The binder covers a stretch of strands and loops on the bacterial large ribosomal subunit protein uL24, where valines and leucines lie among lysines and arginines.

Target sequence: MVTKRTEEKATPRVKKGDTVRVLLGKDRGKSASVLGVLPKRGLIVLDGLNMVFKHVRPRRAGEKGQRVQVAAPMNISNVQVVCPACKKGTRVGYRFDGTDKLRVCKQCDATIPTKKASN

Starting design, a helical minibinder of 69 residues: PPFDFERFARRLLQSTNMFALMFDEVDRMTGGTEDDDRYERAFDRLLAGLRGYDPSLAAVIEDYKRAAD

Computed backbone of the complex, before any changes:
């Protein structure tokens, strides 16, 4: 029974750059880095997983369409954050540092870092 | 200068990771915001602009409702 969180109002938040493990579907058991999140939609996109082919119709008459491969979004409830400290799939808690909300691993209580933008 | 959707669409069509390009552009648009609302609104604005240029390409990116469940 993984569809319901039982305790807190704090919503676990997966962020770009996290490593996650897929819990359901064709990629179950695999881990990947997070390319990005659409949190209001509850969707996540992983690097190299959930790859599908899509057809793009031509933009104008006389042009050819293309087949493209995309890493399709998946439901964020279908993944679990892998803590970089203890290397286990974990639920994410929170701790405040001033006005900043820091993520913590509920297994080992380590802070889960947020990847900084490099550019 | 206005955003060059022709060039952006070409980059998307040539990429192996369209969502990576979308998220990178959103980061650029927002300066790397941590505000989820601002981030997702910027994503929606980028997607809306792409839809105005190439509706079929935008539809491929928007077709995320079926892929996860």
């Amino acid at each position: 029974m993984v569809t319901k969180r039982t305790e807190e109002k704090a919503t676990p938040r997966v962020k770009k750059g996290d490593t996650v493990r897929v819990l359901l579907g064709k990629d179950r058991g695999k881990s990947a880095s997070v390319l990005g999140v659409l949190p209001k939609r509850g969707l996540i996109v992983l690097d190299g997983l959930n790859m599908v082919f899509k057809h793009v119709r031509p933009r104008r008459a006389g042009e050819k369409g293309q087949r493209v491969q995309v890493a399709a979004p998946m439901n964020i409830s279908n993944v679990q954050v892998v803590c970089p400290a203890c290397k286990k799939g974990t639920r994410v808690g929170y701790r405040f540092d001033g006005t900043d909300k820091l993520r913590v691993c509920k297994q080992c209580d380590a802070t889960i870092p947020t990847k900084k933008a490099s550019n | 200068p206005p955003f060059d959707f022709e060039r952006f669409a070409r980059r998307l069509l040539q990429s192996t990771n369209m969502f990576a390009l979308m998220f990178d552009e959103v980061d650029r648009m927002t300066g790397g915001t941590e505000d989820d609302d601002r981030y997702e609104r910027a994503f929606d604005r980028l997607l809306a602009g792409l839809r105005g240029y190439d509706p079929s390409l935008a539809a491929v990116i928007e077709d995320y409702k079926r892929a996860a469940d």

All structures and outcomes here come from computational prediction, and none has been measured. Each trial alters the parent, meaning the best design so far. Residues belong to the binder unless marked as the target's.

Problem. D27 in helix 2 forms a salt bridge with target K16, and A67 in helix 4 grazes target N50, A72 and P73. Does D27→P/A67→I improve predicted binding over the parent?

Solution. No, predicted binding declines sharply, and the parent stays. The variant cannot be placed reliably on the target. Proline removes a charge and may distort the helix, though the bulkier isoleucine could also contribute.

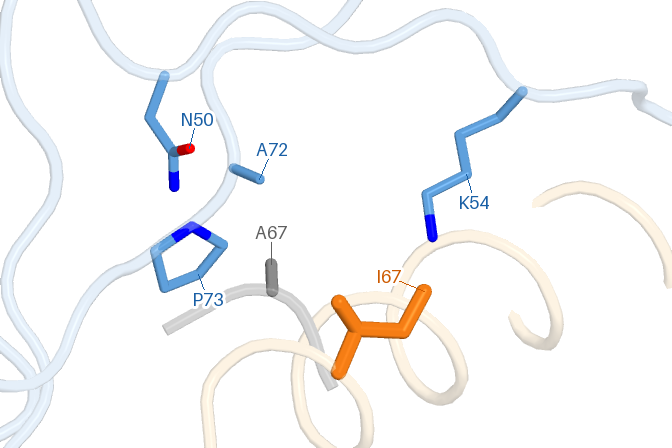
A67→I, overlaid on the parent's pose, with the old side chain gray, the new one orange, and target N50, K54, A72 and P73 blue. Here and below, any dashes link polar atoms that lie close in one sampled model; the text counts only contacts that most of the models share.

Problem. Loop residue N17 brushes target L35 and A71. E40 in helix 3 lies against target L38 and K40, hydrogen-bonds to the latter's backbone and pairs with target R41. Characterise the predicted outcome of N17→S/E40→D.

Solution. Essentially unchanged binding is predicted, so the parent stays. D40 loses the backbone bond but retains the bridge to target R41, suggesting that charge matters more than reach here.

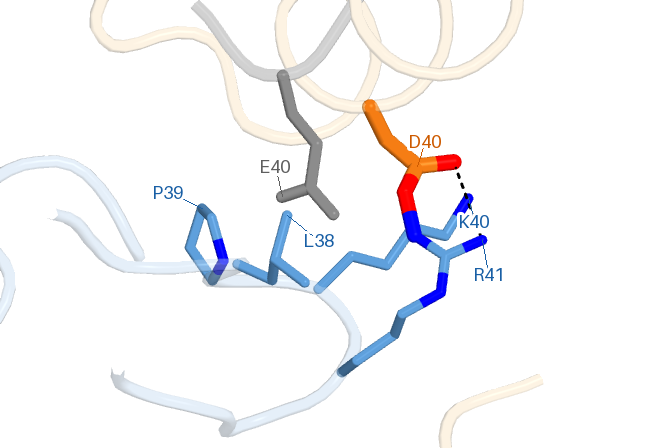
E40→D beside target L38, P39, K40 and R41.

Problem. L13 in helix 1 rests on target V56 and Q66, and V60 in helix 4 on target K54 and V56. L13→F/V60→N: keep or toss?

Solution. Toss; modelled binding worsens. F13 keeps the same partners, while N60 trades target V56 for a hydrogen bond to the backbone of target H55. M18 and L57 also leave their target valines, so poorer nonpolar packing may be responsible.

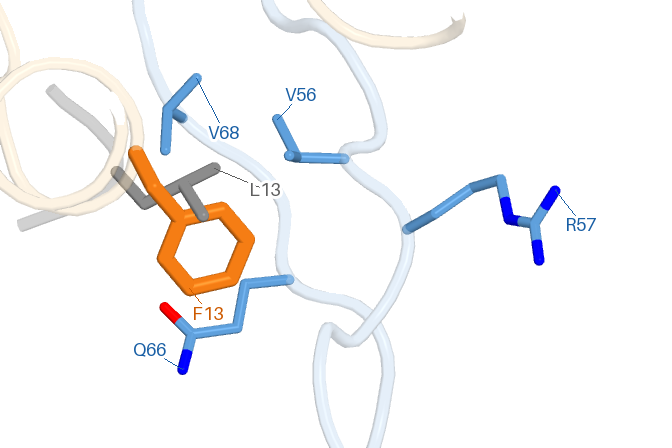
L13→F among target V56, R57, Q66 and V68.

Problem. D24 in helix 2 and D44 in helix 3 form salt bridges with target K16 and R41, respectively. Does D24→Y/D44→N weaken or strengthen the predicted grip?

Solution. It weakens the predicted grip and is dropped. Neither new residue holds a steady contact, and Y64 loses its hydrogen bond to target R41. The missing charge pairs are the likely cause.

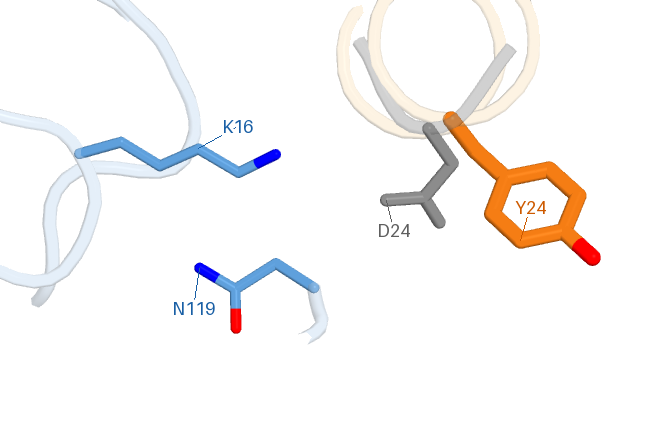
D24→Y with target K16 and N119.

Problem. N17 lightly touches target L35 and A71, while Y53 in helix 3 meets target R59 through packing and its own backbone hydrogen bond. Does N17→Y/Y53→F improve predicted binding?

Solution. No, predicted binding is on a par with the parent, which stays. Y17 settles against target L35, D47 and A71, hydrogen-bonding to the aspartate, without evident benefit. F53 preserves both interactions, so the hydroxyl there seems dispensable.

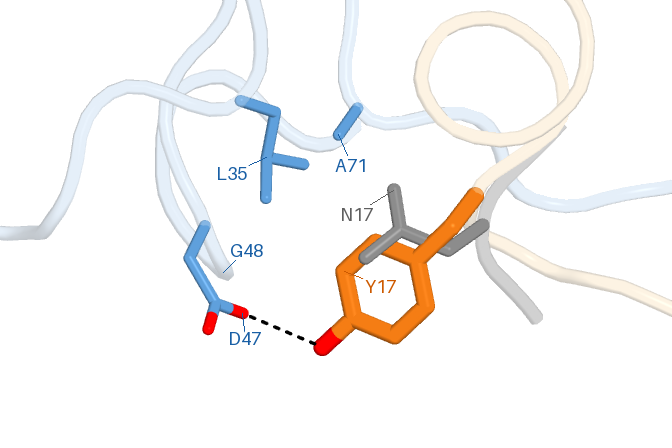
N17→Y beside target L35, D47, G48 and A71.

Problem. D24 pairs with target K16, and D44 with target R41. Characterise the computed outcome of D24→Y/D44→Y.

Solution. Computed binding is impaired, and the parent stays. Y24 finds no stable partner. Y44 hydrogen-bonds to target R41, but E40 and Y64 lose their bonds to that arginine. Neutral groups again appear to be poor replacements for this pair of acids, although neither position is tested alone.

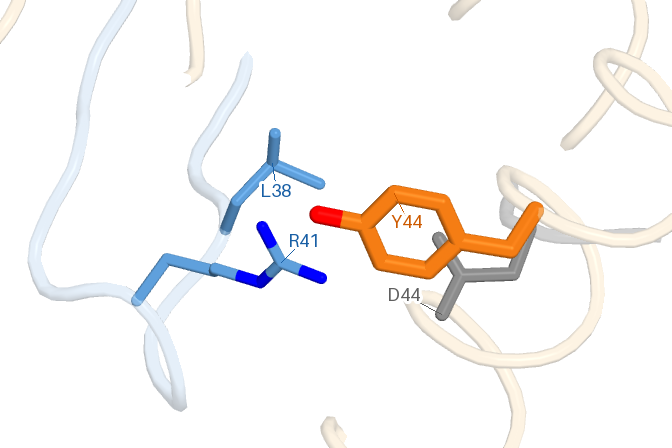
D44→Y with target L38 and R41.

Problem. Loop residue D54 lies against target R59, and D63 in helix 4 forms a salt bridge with target K54. D54→E/D63→W: keep or toss?

Solution. Toss; predicted binding worsens. E54 gains a bridge to target R59, and W63 spreads over target V52, K54, V70 and A72. These gains may not repay the loss of the D63 bridge and of contacts made by M18, F19 and Y53.

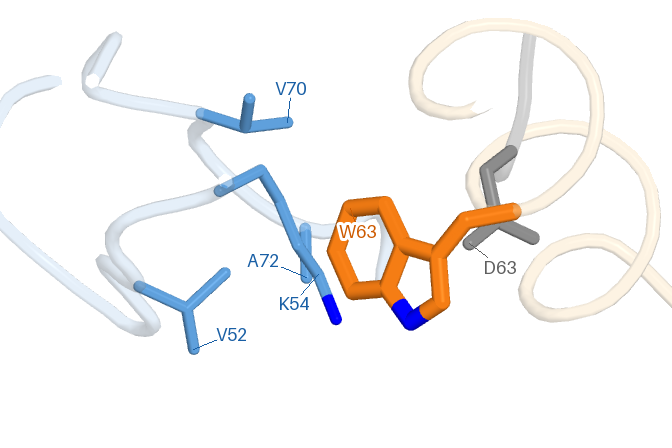
D63→W among target V52, K54, V70 and A72.

Problem. E40 engages target L38, K40 and R41, while D54 rests against target R59. Does E40→K/D54→E weaken or strengthen the modelled grip?

Solution. It greatly weakens the modelled grip and is dropped. No dependable bound arrangement emerges. A lysine facing target K40 and R41 would plausibly be repelled, though a cost from E54 cannot be excluded.

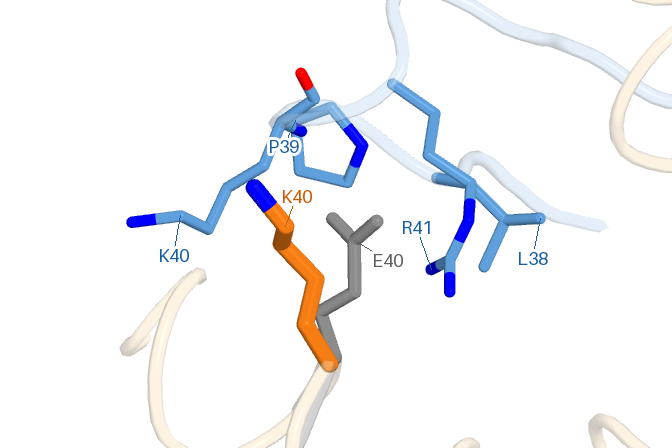
E40→K, overlaid on the parent's pose, with target L38, P39, K40 and R41.

Problem. In helix 3, D36 pairs with target R13 and touches target P39, while F43 leans on target L38. Does D36→Q/F43→R improve predicted binding?

Solution. No, predicted binding falls steeply, and the parent stays. The variant's position on the target is uncertain. Removing an acid while putting a positive charge at a nonpolar contact probably suits this basic region badly.

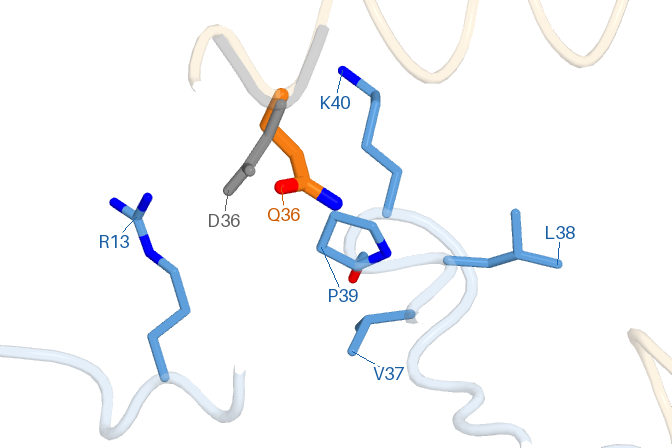
D36→Q, overlaid on the parent's pose, with target R13, V37, L38, P39 and K40.

Problem. K65 in helix 4 has no steady target partner, and the terminal D69 just brushes target N78. Characterise the predicted outcome of K65→L/D69→Q.

Solution. Improved binding is predicted, and this variant becomes the parent. Both L65 and Q69 pack against target L43. Elsewhere, E34 gains a bridge to target K15 and Y64 meets target V52, while L13 and S56 lose contacts. Uncharged side chains probably cover the target leucine more comfortably, but the credit cannot be divided between them.

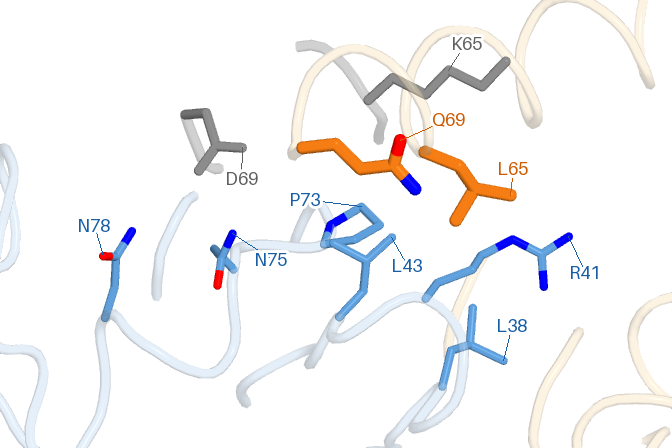
K65→L/D69→Q with target L38, R41, L43, P73, N75 and N78.

Problem. E40 now touches target L38 and K40, bonds to the backbone of target K40 and R41, and pairs with that arginine. Q69 rests on target L43. E40→V/Q69→V: keep or toss?

Solution. Toss; computed binding worsens greatly. V40 retains only packing against target K40, and V69 has no lasting contact. Valine offers neither charge nor side-chain hydrogen bonds, a likely problem at position 40, and the lost terminal contact may add to it.

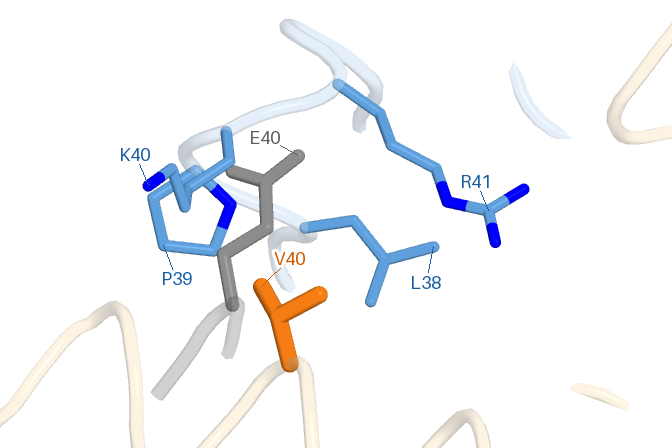
E40→V beside target L38, P39, K40 and R41.

Problem. In helix 3, Y39 grazes target V37 and F43 sits on target L38. Does Y39→F/F43→V weaken or strengthen the predicted grip?

Solution. It weakens the predicted grip and is dropped. F39 takes up contact with target L38, but V43 hardly reaches it, and F23 leaves target L35. The small valine may cover this patch less well than the ring, despite new contacts from T16 and N17.

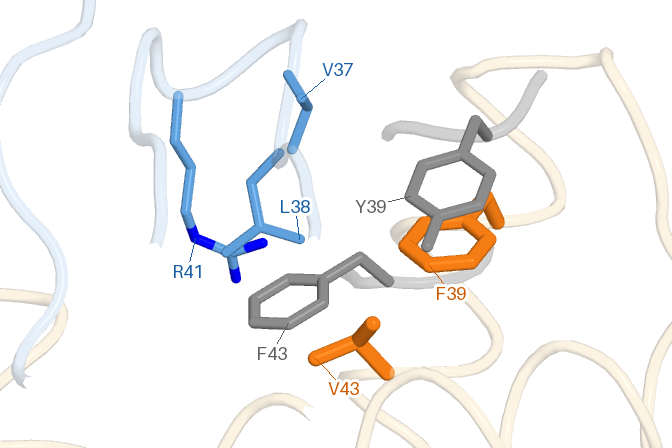
Y39→F/F43→V with target V37, L38 and R41.

Problem. In the binder's loops, T16 skims target Q69 and V70, and E34 pairs with target K15. Does T16→E/E34→D improve modelled binding?

Solution. No, modelled binding is about level, and the parent stays. E16 makes only glancing contacts, and D34 scarcely reaches target K15, which suggests that this salt bridge contributes little.

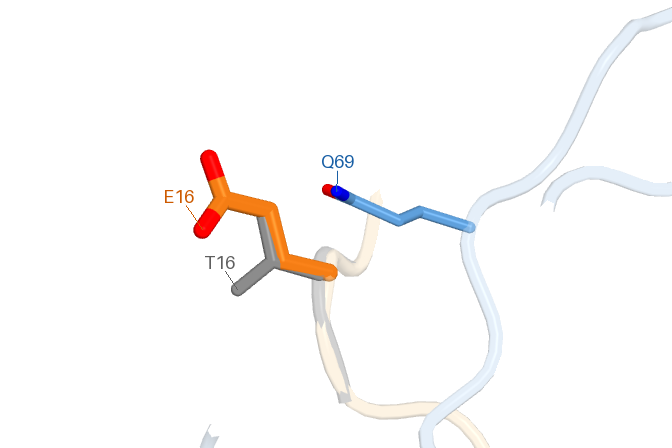
T16→E near target Q69, with the parent overlaid on the variant's pose.

Problem. F19 in helix 2 lies on target V45 and P73, and E40 engages target L38, K40 and R41. Characterise the predicted outcome of F19→Q/E40→Q.

Solution. Severely impaired binding is predicted, and the parent stays. Q19 touches target V45 and V70. Q40 still meets target K40 but lacks the salt bridge and backbone bonds. Glutamine is close to glutamate in size, so charge again seems important, though a polar residue replacing the F19 ring may also be costly.

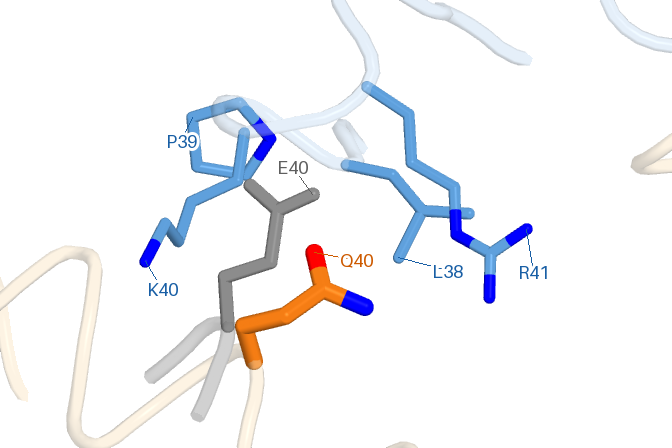
E40→Q beside target L38, P39, K40 and R41.

Problem. N17 brushes target L35, V45 and A71, and E34 bridges to target K15. N17→S/E34→D: keep or toss?

Solution. Either, as predicted binding is essentially unaffected; the parent is retained. S17 only skims target L35 and Q69, and D34 has no steady partner. Both loop positions appear tolerant of the changes tried.

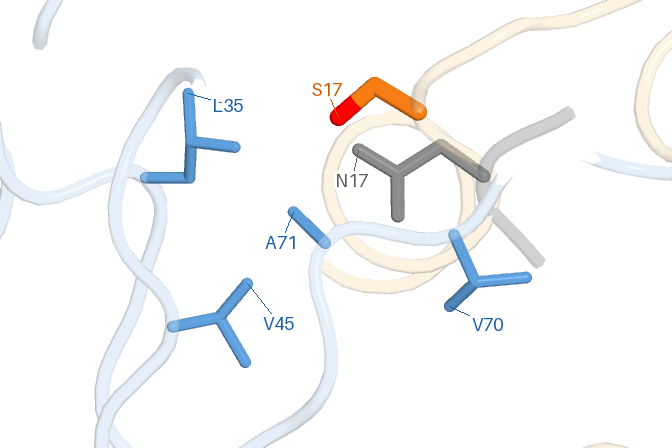
N17→S with target L35, V45, V70 and A71.

Problem. In the parent, L13 has no steady target contact, and Y64 in helix 4 rests on target V52. Does L13→R/Y64→L weaken or strengthen the predicted grip?

Solution. It strengthens the predicted grip, and both substitutions are carried forward. The binder's R13 hydrogen-bonds to the backbone of target R57 and both packs and bonds with target Q66. L64 fits against target K54 and V70, while A20, S56 and V60 gain contacts. Arginine's long polar reach and a closer fit of helix 4 may both help, but neither substitution is isolated.

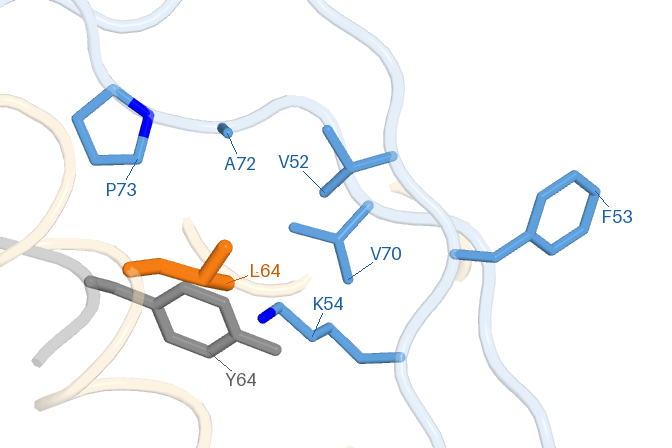
Y64→L among target V52, F53, K54, V70, A72 and P73.

The best design overall carries L13→R/Y64→L/K65→L/D69→Q. It is predicted to bind far better than the start, with a confidently modelled interface.

Final sequence: PPFDFERFARRLRQSTNMFALMFDEVDRMTGGTEDDDRYERAFDRLLAGLRGYDPSLAAVIEDLLRAAQ

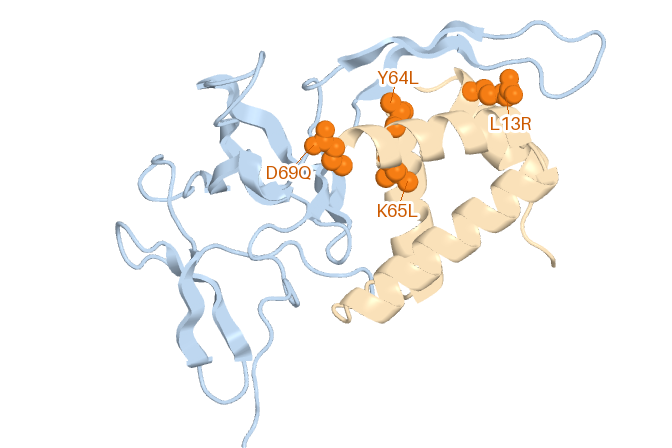
The final complex, with the target pale blue, the binder pale orange and the side chains that differ from the start as orange spheres.

On this target, the predictions favor nonpolar packing over the strands, with acids facing the basic loops. F19, F23 and F43 cover the patch around target L35, L38 and V45, while M18, L57, V60 and L64 cover the region of target V56, V68 and V70. The strongest pattern is a preference for glutamate or aspartate at position 40, beside target K40 and R41. D44 also pairs with target R41, and D24 and D27 with target K16. Leucine at 65 with glutamine at 69 is favored, as is arginine at 13 with leucine at 64, whereas positions 16, 17, 34 and 53 tolerate the changes tried.

Because the substitutions come in pairs, advice on any single position is an inference. With that caution, the predictions favor keeping the acids at 24, 27, 36, 40, 44 and 63, and avoiding proline in helix 2, polar residues at 19 and 60, and a small or positively charged side chain at 43.